Substitutions in a nanobody designed against a BMC domain-containing protein

The starting design was a 123-residue nanobody (VHH), modelled against a mainly helical face of a BMC domain-containing protein from a Myxococcales bacterium.

Target: MAEDAPALAALEIGSIARGVSVVDALVKRAEVRLLRSDPVSPGKLLLVFVGGEAEVFESLAAAEEVAGTELLDRLLLPFVHREVVAALDGVDRPPVNDALGILEMKTATATILAADAALKMAEVHLVALHLARGIGGKGYIVFTGTHDSVEASLEAGDAAVAPELRAGYELIARPHPDLDWALGRL

Starting design: QVQLVESGGGLVQAGGSLRLSCTASGRSPNYVGVAWFRQAPGKERDRVSAITWSRGTTWYHDSVKGRFTISRDNAKNTVYLQMNSLKPEDTAVYYCAAMVTSGGVIITFNGYWGQGTQVTVSS

The predicted pose of the binder on its target:
């Protein structure tokens, strides 16, 4: 039997004050678990939460209603890849091996979408998932795997996001061992 | 919604070959890629191979590298899995799935599973 894949929702709210009201509404509507409630540049609140599909749908509906005109973006992934959730829970990064992929997006929600697509396309593992903090509202992911896996996953992650939200990507074949120290500082 | 229909399975002796087809019907979505999965009795569904839509980059699980080849025919809206040098361990129901974008920028890679196509490899 397959394990239950969690649902994930994310929102970017243009007002911190309204965003707090959005958080209150979504946690009251259904049983969900918050992974992020972060003020990020440029002056928005990033909310990310997970749970069962029905619960996430209900809480997202409540969140959208309260956010109203302050809703900047939303994302719903009914079957999010478990490594996305693990990265947001602060699980340590795996060692870098055969190849490295770096994928960058202009928003946090686009970054989460790209991560999910990349992880689902081929056998790669998430090394880092950075959402908006300290980088002007952008996000990036770092993942590792065999060269072919990384190549397919980079293409999929980039293609999953609307062209105007893409910020580029890089593939590093056989990364030098000293690169691992630099990646630890990301 | 995109509907994917798998075909081409059957019973074959070890060392034999089969070619699976995955044909899309319905609306023409913006594909990100298509993948083949398989599920043996009592086991989880595993990725077997994938092909990206924009550049046609292919990926293969180590257990099938060198034996299986994924390809696509855009004119027929069909993705193929050529399976050579089949082993009893390849026995499974094979599924194809598409990763698509829709107007809402929602990715559904494993949101719909068809009936699949049974591949049985005997000694």

Residues are numbered sequentially along each chain, not by an antibody scheme. The binder's CDR2 lay against target Ala152 and Glu155, with its Trp59 beside target Ala122, Glu123 and Ser149. In CDR3, binder Met99 rested on target Ala117, Lys120 and Met121. All structures and effects on binding were computed, not measured. Below, substitutions are in the binder, the residues they contact are the target's, and the incumbent is the best design so far.

Step 1. The substitutions p.Ser54Arg, p.Arg55Lys, p.Phe109Trp and p.Asn110Tyr changed two residues hydrogen-bonded to Glu155 and two beside Lys120. The variant was predicted to bind more tightly and became the incumbent. Trp109 covered Leu113, Ala117 and Ala160 and hydrogen-bonded to Asp116, while Tyr110 bonded to the Lys120 backbone. CDR2 gained no contacts, so the larger aromatics probably mattered most.

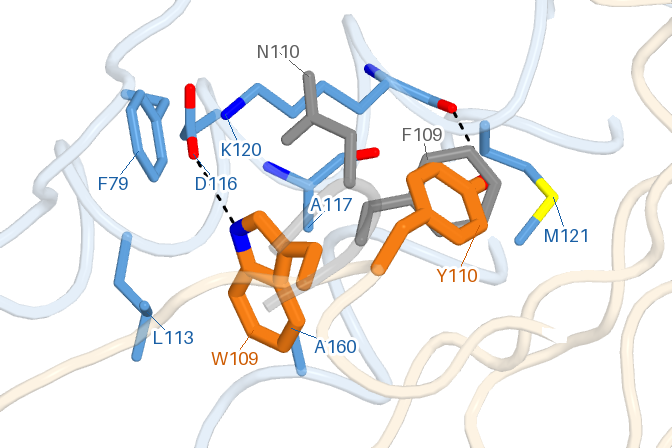
Substitutions p.Phe109Trp and p.Asn110Tyr near target Leu113, Asp116 and Lys120, with old side chains gray, new ones orange and target residues blue. Here and below, any dashes link polar atoms that lie close in one sampled model; the text follows the consensus of the predictions, so the two can differ.

Step 2. Val32, against Ala156 and Ala159, underwent p.Val32Trp, while p.Ile107Tyr replaced a contact with Leu77 and Leu113. Predicted binding was far weaker, and the incumbent stayed. No reliable pose emerged; either ring may have been too bulky.

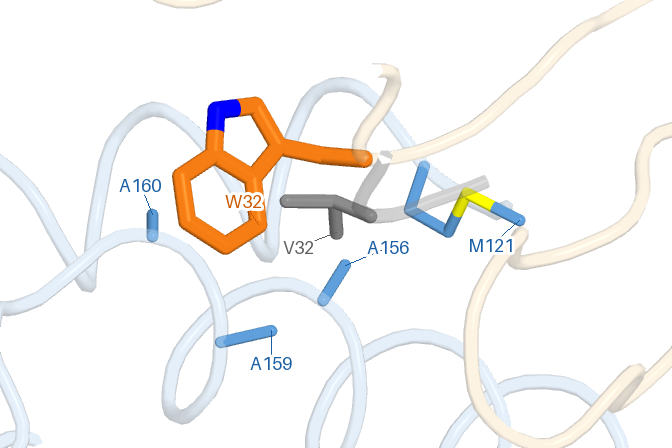
Substitution p.Val32Trp near target Ala156 and Ala159.

Step 3. Here p.Arg54Ser reverted a residue that grazed Glu155, and p.Trp109Gly removed the ring covering Leu113 and Ala117. The variant was predicted to bind more weakly and was dropped. Ser54 regained contact with Glu155, but Gly109 only brushed Lys120, suggesting that lost hydrophobic burial dominated.

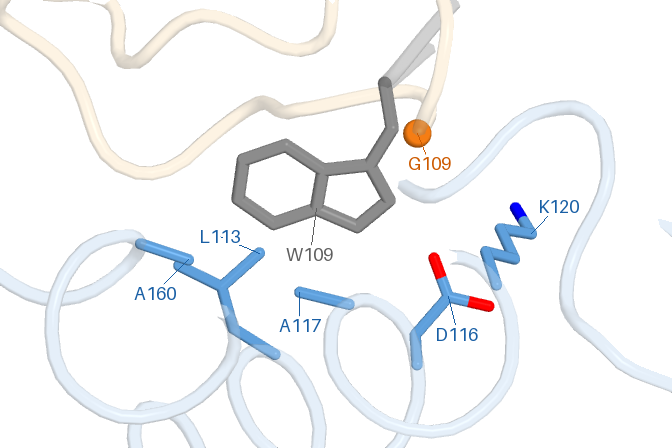
Substitution p.Trp109Gly near target Leu113, Asp116 and Ala117.

Step 4. This step combined p.Ala50Ile at the edge of Met121, p.Thr108Val against Pro78 and Phe79, and p.Trp109Gln and p.Tyr110Met along the Leu113–Lys120 helix. It was set aside, being predicted to bind far more weakly. The binder could not be placed reliably, perhaps because both aromatics were gone.

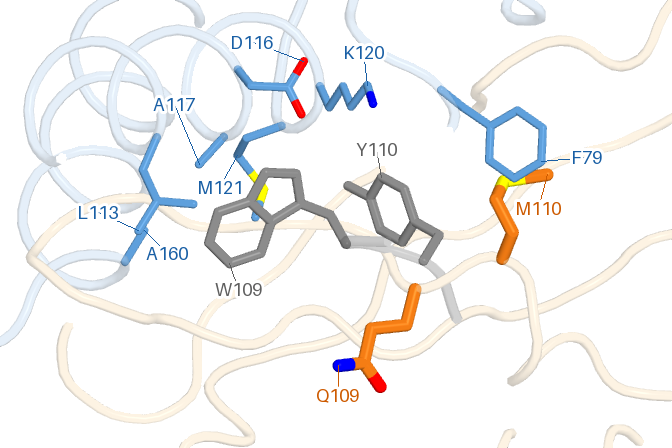
Substitutions p.Trp109Gln and p.Tyr110Met near target Asp116 and Lys120, with the variant laid onto the earlier pose.

Step 5. CDR3 received p.Thr101Leu, p.Ile106Val, p.Ile107Leu and p.Thr108Pro. Thr101 had touched Ala160, and the others had lined Leu76–Phe79. Much weaker binding was predicted, leaving the incumbent in place. Residue 107 lost its backbone hydrogen bond with Leu76, and Tyr110 left Lys120. Proline, which restricts the backbone, may have redirected the loop.

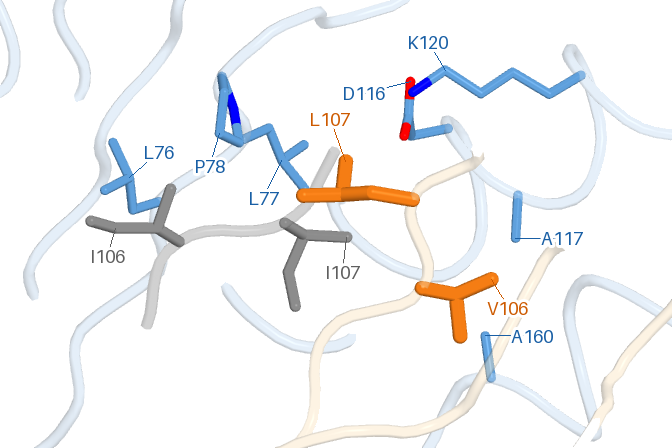
Substitutions p.Ile106Val and p.Ile107Leu near target Leu76 and Leu77, with the old binder laid onto the new pose.

Step 6. The pair p.Lys55Asn and p.Ile106Leu altered contacts with Glu155 and Tyr169, and with Leu76 and Pro78, respectively. Predicted binding was essentially unchanged, so the incumbent remained. Leu106 moved toward Leu113, and Arg54 formed salt bridges with Glu155 and Asp158. Thr52 and Thr57 lost their hydrogen bonds to Glu155, apparently offsetting those gains.

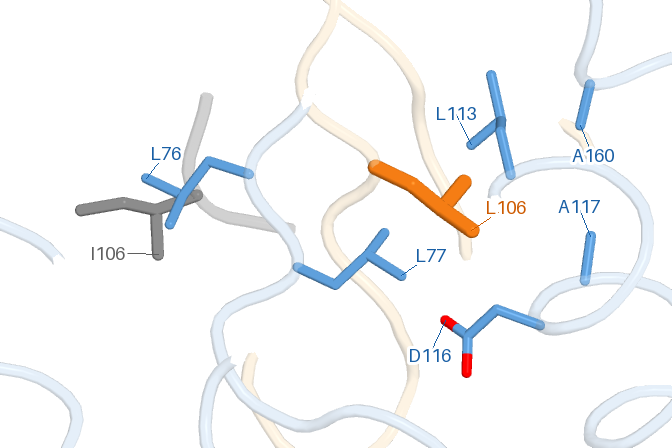
Substitution p.Ile106Leu near target Leu76 and Leu113, with the old binder laid onto the new pose.

Step 7. Next came p.Ala50Leu beside Met121, p.Thr52Asn at a hydrogen bond to Glu155, and p.Ile107Trp and p.Trp109Tyr, both against Leu113. The variant was predicted to bind far more weakly and was discarded. It had no dependable pose; crowding at binder position 50 or 107 was one possible cause.

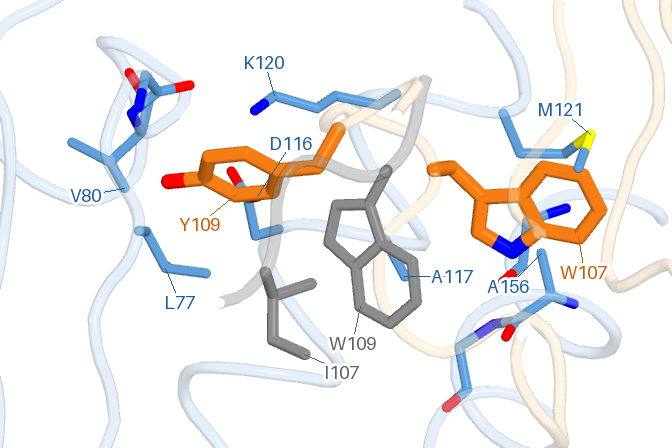
Substitutions p.Trp109Tyr and p.Ile107Trp near target Leu77, Asp116 and Lys120, with the variant laid onto the earlier pose.

Step 8. Two small residues that scarcely reached Met121 underwent p.Gly33Leu and p.Ala50Ser. Tighter binding was predicted, making this the incumbent. The pose shifted: Leu33 met Ala117 and Met121, and Ser50 hydrogen-bonded to the Met121 backbone. Filling this space probably outweighed Val32's lost contacts with Ala156 and Ala159.

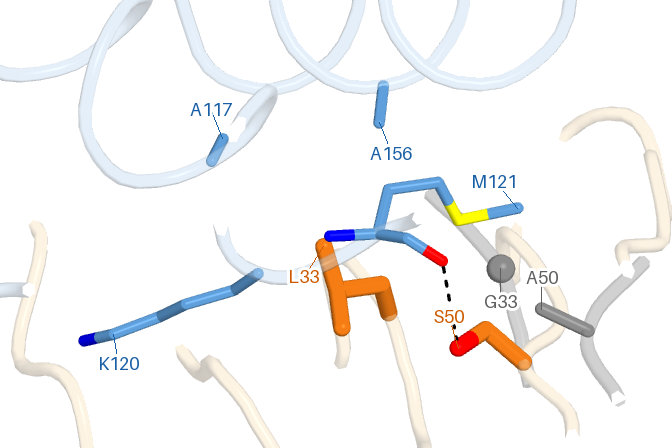
Substitutions p.Gly33Leu and p.Ala50Ser near target Ala117 and Met121.

Step 9. Ile107 now only grazed Leu76 and Pro78, as Gly111 did Met1 and Phe79. With p.Ile107Gly and p.Gly111Phe, the design was predicted to bind more tightly and was carried forward. Gly107 made backbone hydrogen bonds to Arg74 and Leu76, and Phe111 lay against Phe79 and Lys120. Glycine plausibly let the loop approach the target strand while the ring buried additional surface.

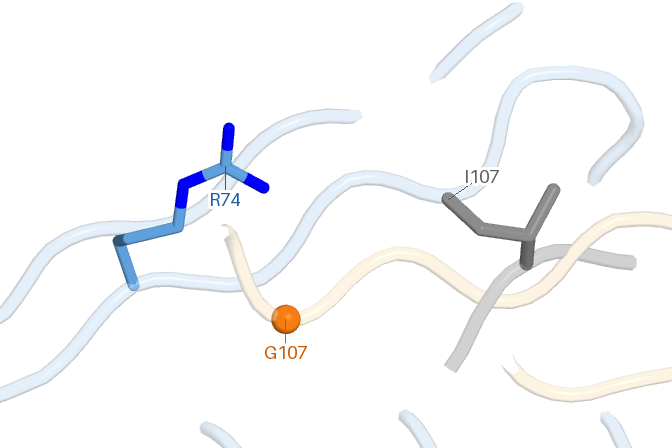
Substitution p.Ile107Gly near target Arg74, with the old binder laid onto the new pose.

Step 10. The substitutions were p.Thr58Arg at the interface margin, p.Trp59Arg over Ala122 and Ser149, p.Gly107Ile at the strand, and p.Phe111Met against Phe79. The incumbent held, as predicted binding fell steeply. No credible pose remained, possibly reflecting the removal of two well-seated rings and the glycine.

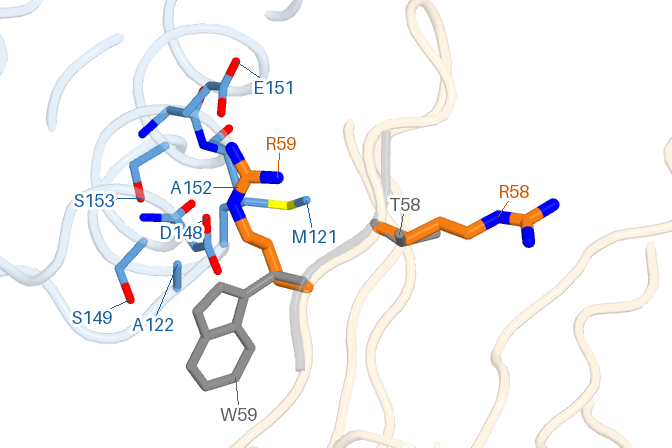
Substitutions p.Trp59Arg and p.Thr58Arg near target Ala122, Ser149 and Ala152, with the variant laid onto the earlier pose.

Step 11. This variant carried p.Ser50Ala, p.Thr57His, p.Gly107Arg and p.Thr108Gln. Thr57 had touched Ala152 and Glu155; the others had hydrogen-bonded to Met121, Arg74 or Leu76. It was predicted to bind more weakly and was not kept. Arg107 formed a salt bridge with Asp73 and His57 bonded to Glu155, but these evidently did not repay the hydrogen bonds lost at binder positions 50, 107 and 108.

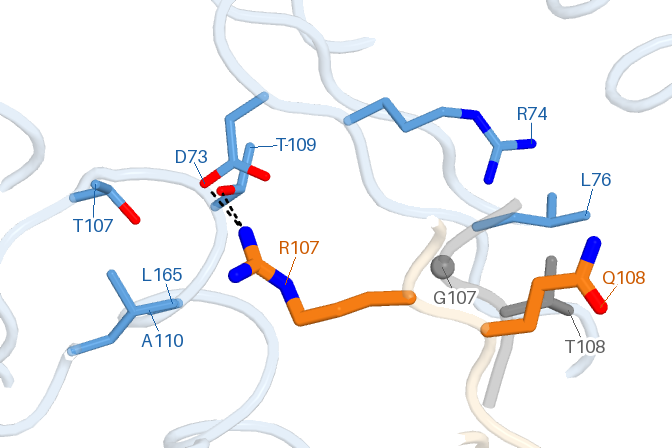
Substitutions p.Gly107Arg and p.Thr108Gln near target Asp73, Arg74 and Leu76.

Step 12. The strand-pairing glycine underwent p.Gly107Asp, with p.Tyr110Phe beside Pro78. Weaker predicted binding left the incumbent standing. Phe110 kept its contact, whereas Asp107 lost the backbone bonds and was the likelier cause. Binder Leu33 and Arg47 also lost contact with Lys120.

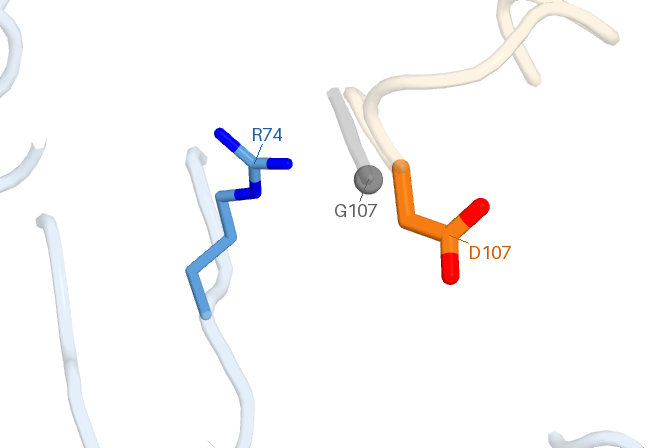
Substitution p.Gly107Asp near target Arg74.

Step 13. Three residues without stable target contacts underwent p.Asn30Ser, p.Thr101Asn and p.Gly104Phe, while p.Ile106Thr changed one that skimmed Arg74. The result was predicted to bind more tightly and became the incumbent. Only Thr106 gained a contact, a backbone hydrogen bond to Arg74, so the contacts explained little of the improvement.

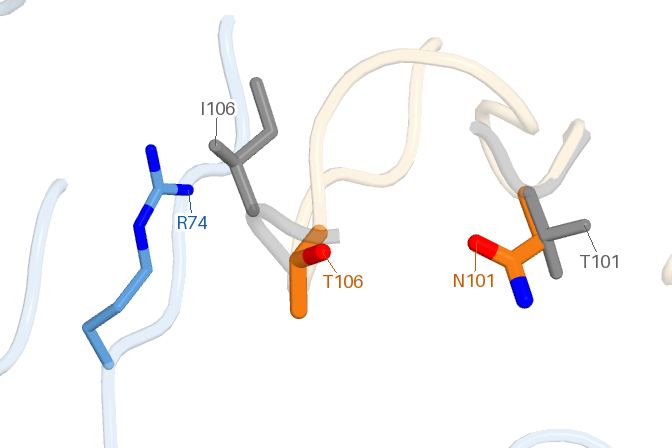
Substitutions p.Ile106Thr and p.Thr101Asn, shown with target Arg74.

Step 14. Here p.Ile51Met, at the fringe of Met121, accompanied p.Trp59Gly over Ala122 and Ser149, p.Met99Asp against Ala117, and p.Tyr110Met against Pro78. The variant, predicted to bind much more weakly, was dropped. Its placement was uncertain; stripping rings and introducing charge at a nonpolar contact could both have contributed.

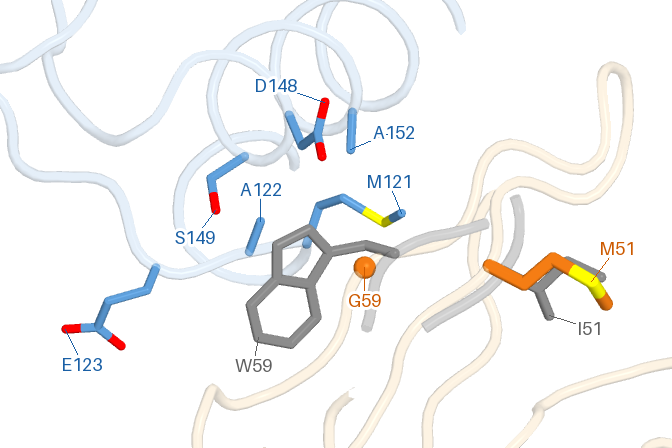
Substitutions p.Trp59Gly and p.Ile51Met near target Met121, Ala122 and Ser149.

Step 15. The substitutions p.Leu33Ile and p.Met99Asp changed residues against Ala117. They came with p.Trp109Gly, whose ring now touched Leu75 and Leu113, and p.Phe111Asp against Phe79 and Lys120. Far weaker binding was predicted, and the incumbent stayed. The pose shifted, Asp99 sat near the like-charged Asp116, and backbone pairing with Leu76 disappeared. Repulsion and lost aromatic packing probably acted together.

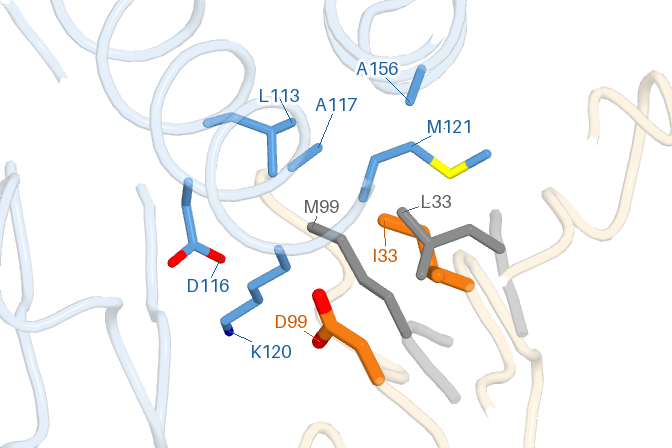
Substitutions p.Leu33Ile and p.Met99Asp near target Asp116, Ala117 and Met121.

Step 16. The same p.Met99Asp, p.Trp109Gly and p.Phe111Asp, at the contacts with Ala117, Leu113 and Phe79, were joined by p.Val100Thr, which had no lasting contact. This variant too was predicted to bind far more weakly and was discarded. No trustworthy pose was found. Because Leu33 was intact, the shared substitutions seemed the main liability.

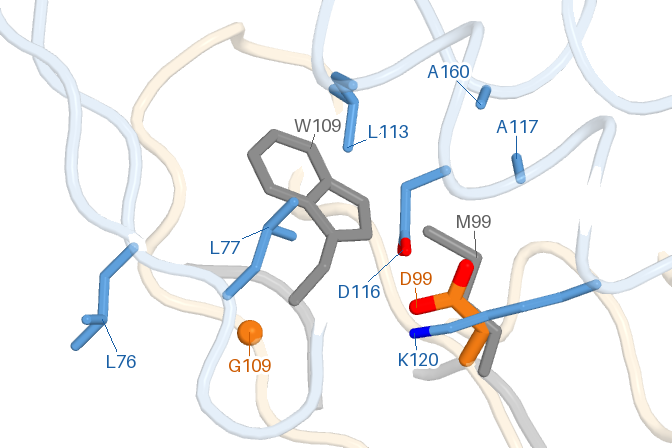
Substitutions p.Trp109Gly and p.Met99Asp near target Leu113, Asp116 and Ala117.

Step 17. The pair p.Met99Glu and p.Gly107Asn altered the Ala117 contact and the residue paired with Leu76. Predicted binding dropped sharply, and the incumbent remained. Asn107 preserved the pairing and added hydrogen bonds to Asp73 and Arg74. Glu99 formed a salt bridge with Lys120 but lay near Asp116, making a poorly accommodated charge the likelier cause.

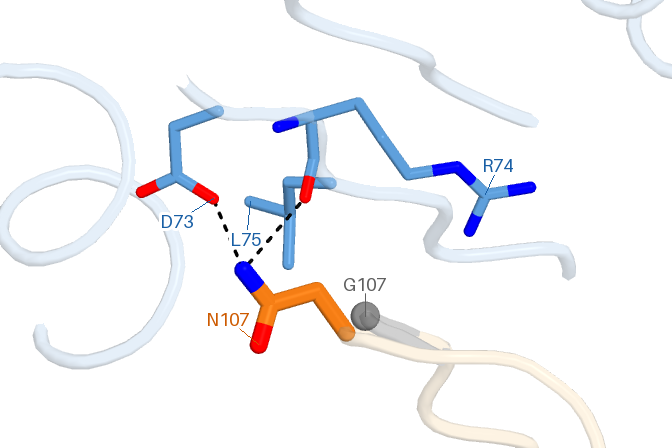
Substitution p.Gly107Asn near target Asp73, Arg74 and Leu75.

The best design was that of step 13, which accumulated the substitutions of steps 1, 8, 9 and 13. It had a confidently modelled interface and was predicted to bind far more tightly than the start.

Final design: QVQLVESGGGLVQAGGSLRLSCTASGRSPSYVLVAWFRQAPGKERDRVSSITWRKGTTWYHDSVKGRFTISRDNAKNTVYLQMNSLKPEDTAVYYCAAMVNSGFVTGTWYFYWGQGTQVTVSS

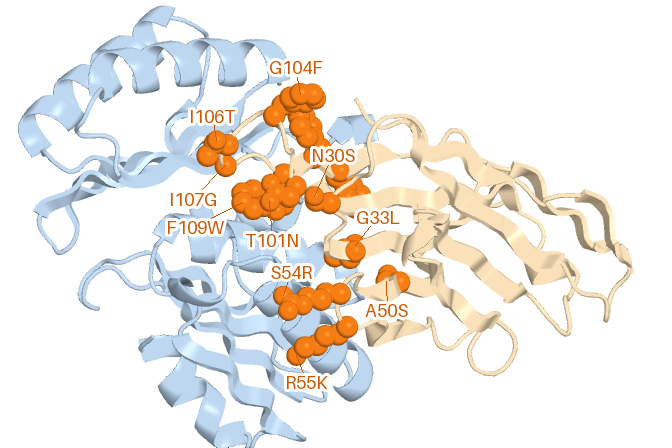
The final complex, with the target pale blue, the binder pale orange and side chains differing from the start as orange spheres.

No substitution was tested alone, so individual preferences remained inferences. Around target Ala117 and Met121, the predictions favored nonpolar binder residues, Leu33 and Met99, with a small hydrogen-bonding Ser50. They favored aromatics at binder positions 59, 109 and 111, facing target Ala122 and Ser149, Leu75 and Leu113, and Phe79 and Lys120, respectively. Along target Arg74–Leu76, they favored backbone hydrogen bonding from binder residues 106–109, with glycine at 107. Binder Arg47 bonded to the target backbone at Leu119 and Lys120, while Lys55 and Lys65 formed salt bridges with target Glu155 and Asp148. The changes to avoid, on these predictions, were acids at binder position 99 near target Asp116, bulky residues at 50 or 107, and removal of the interface rings, for which new salt bridges seemed unlikely to compensate.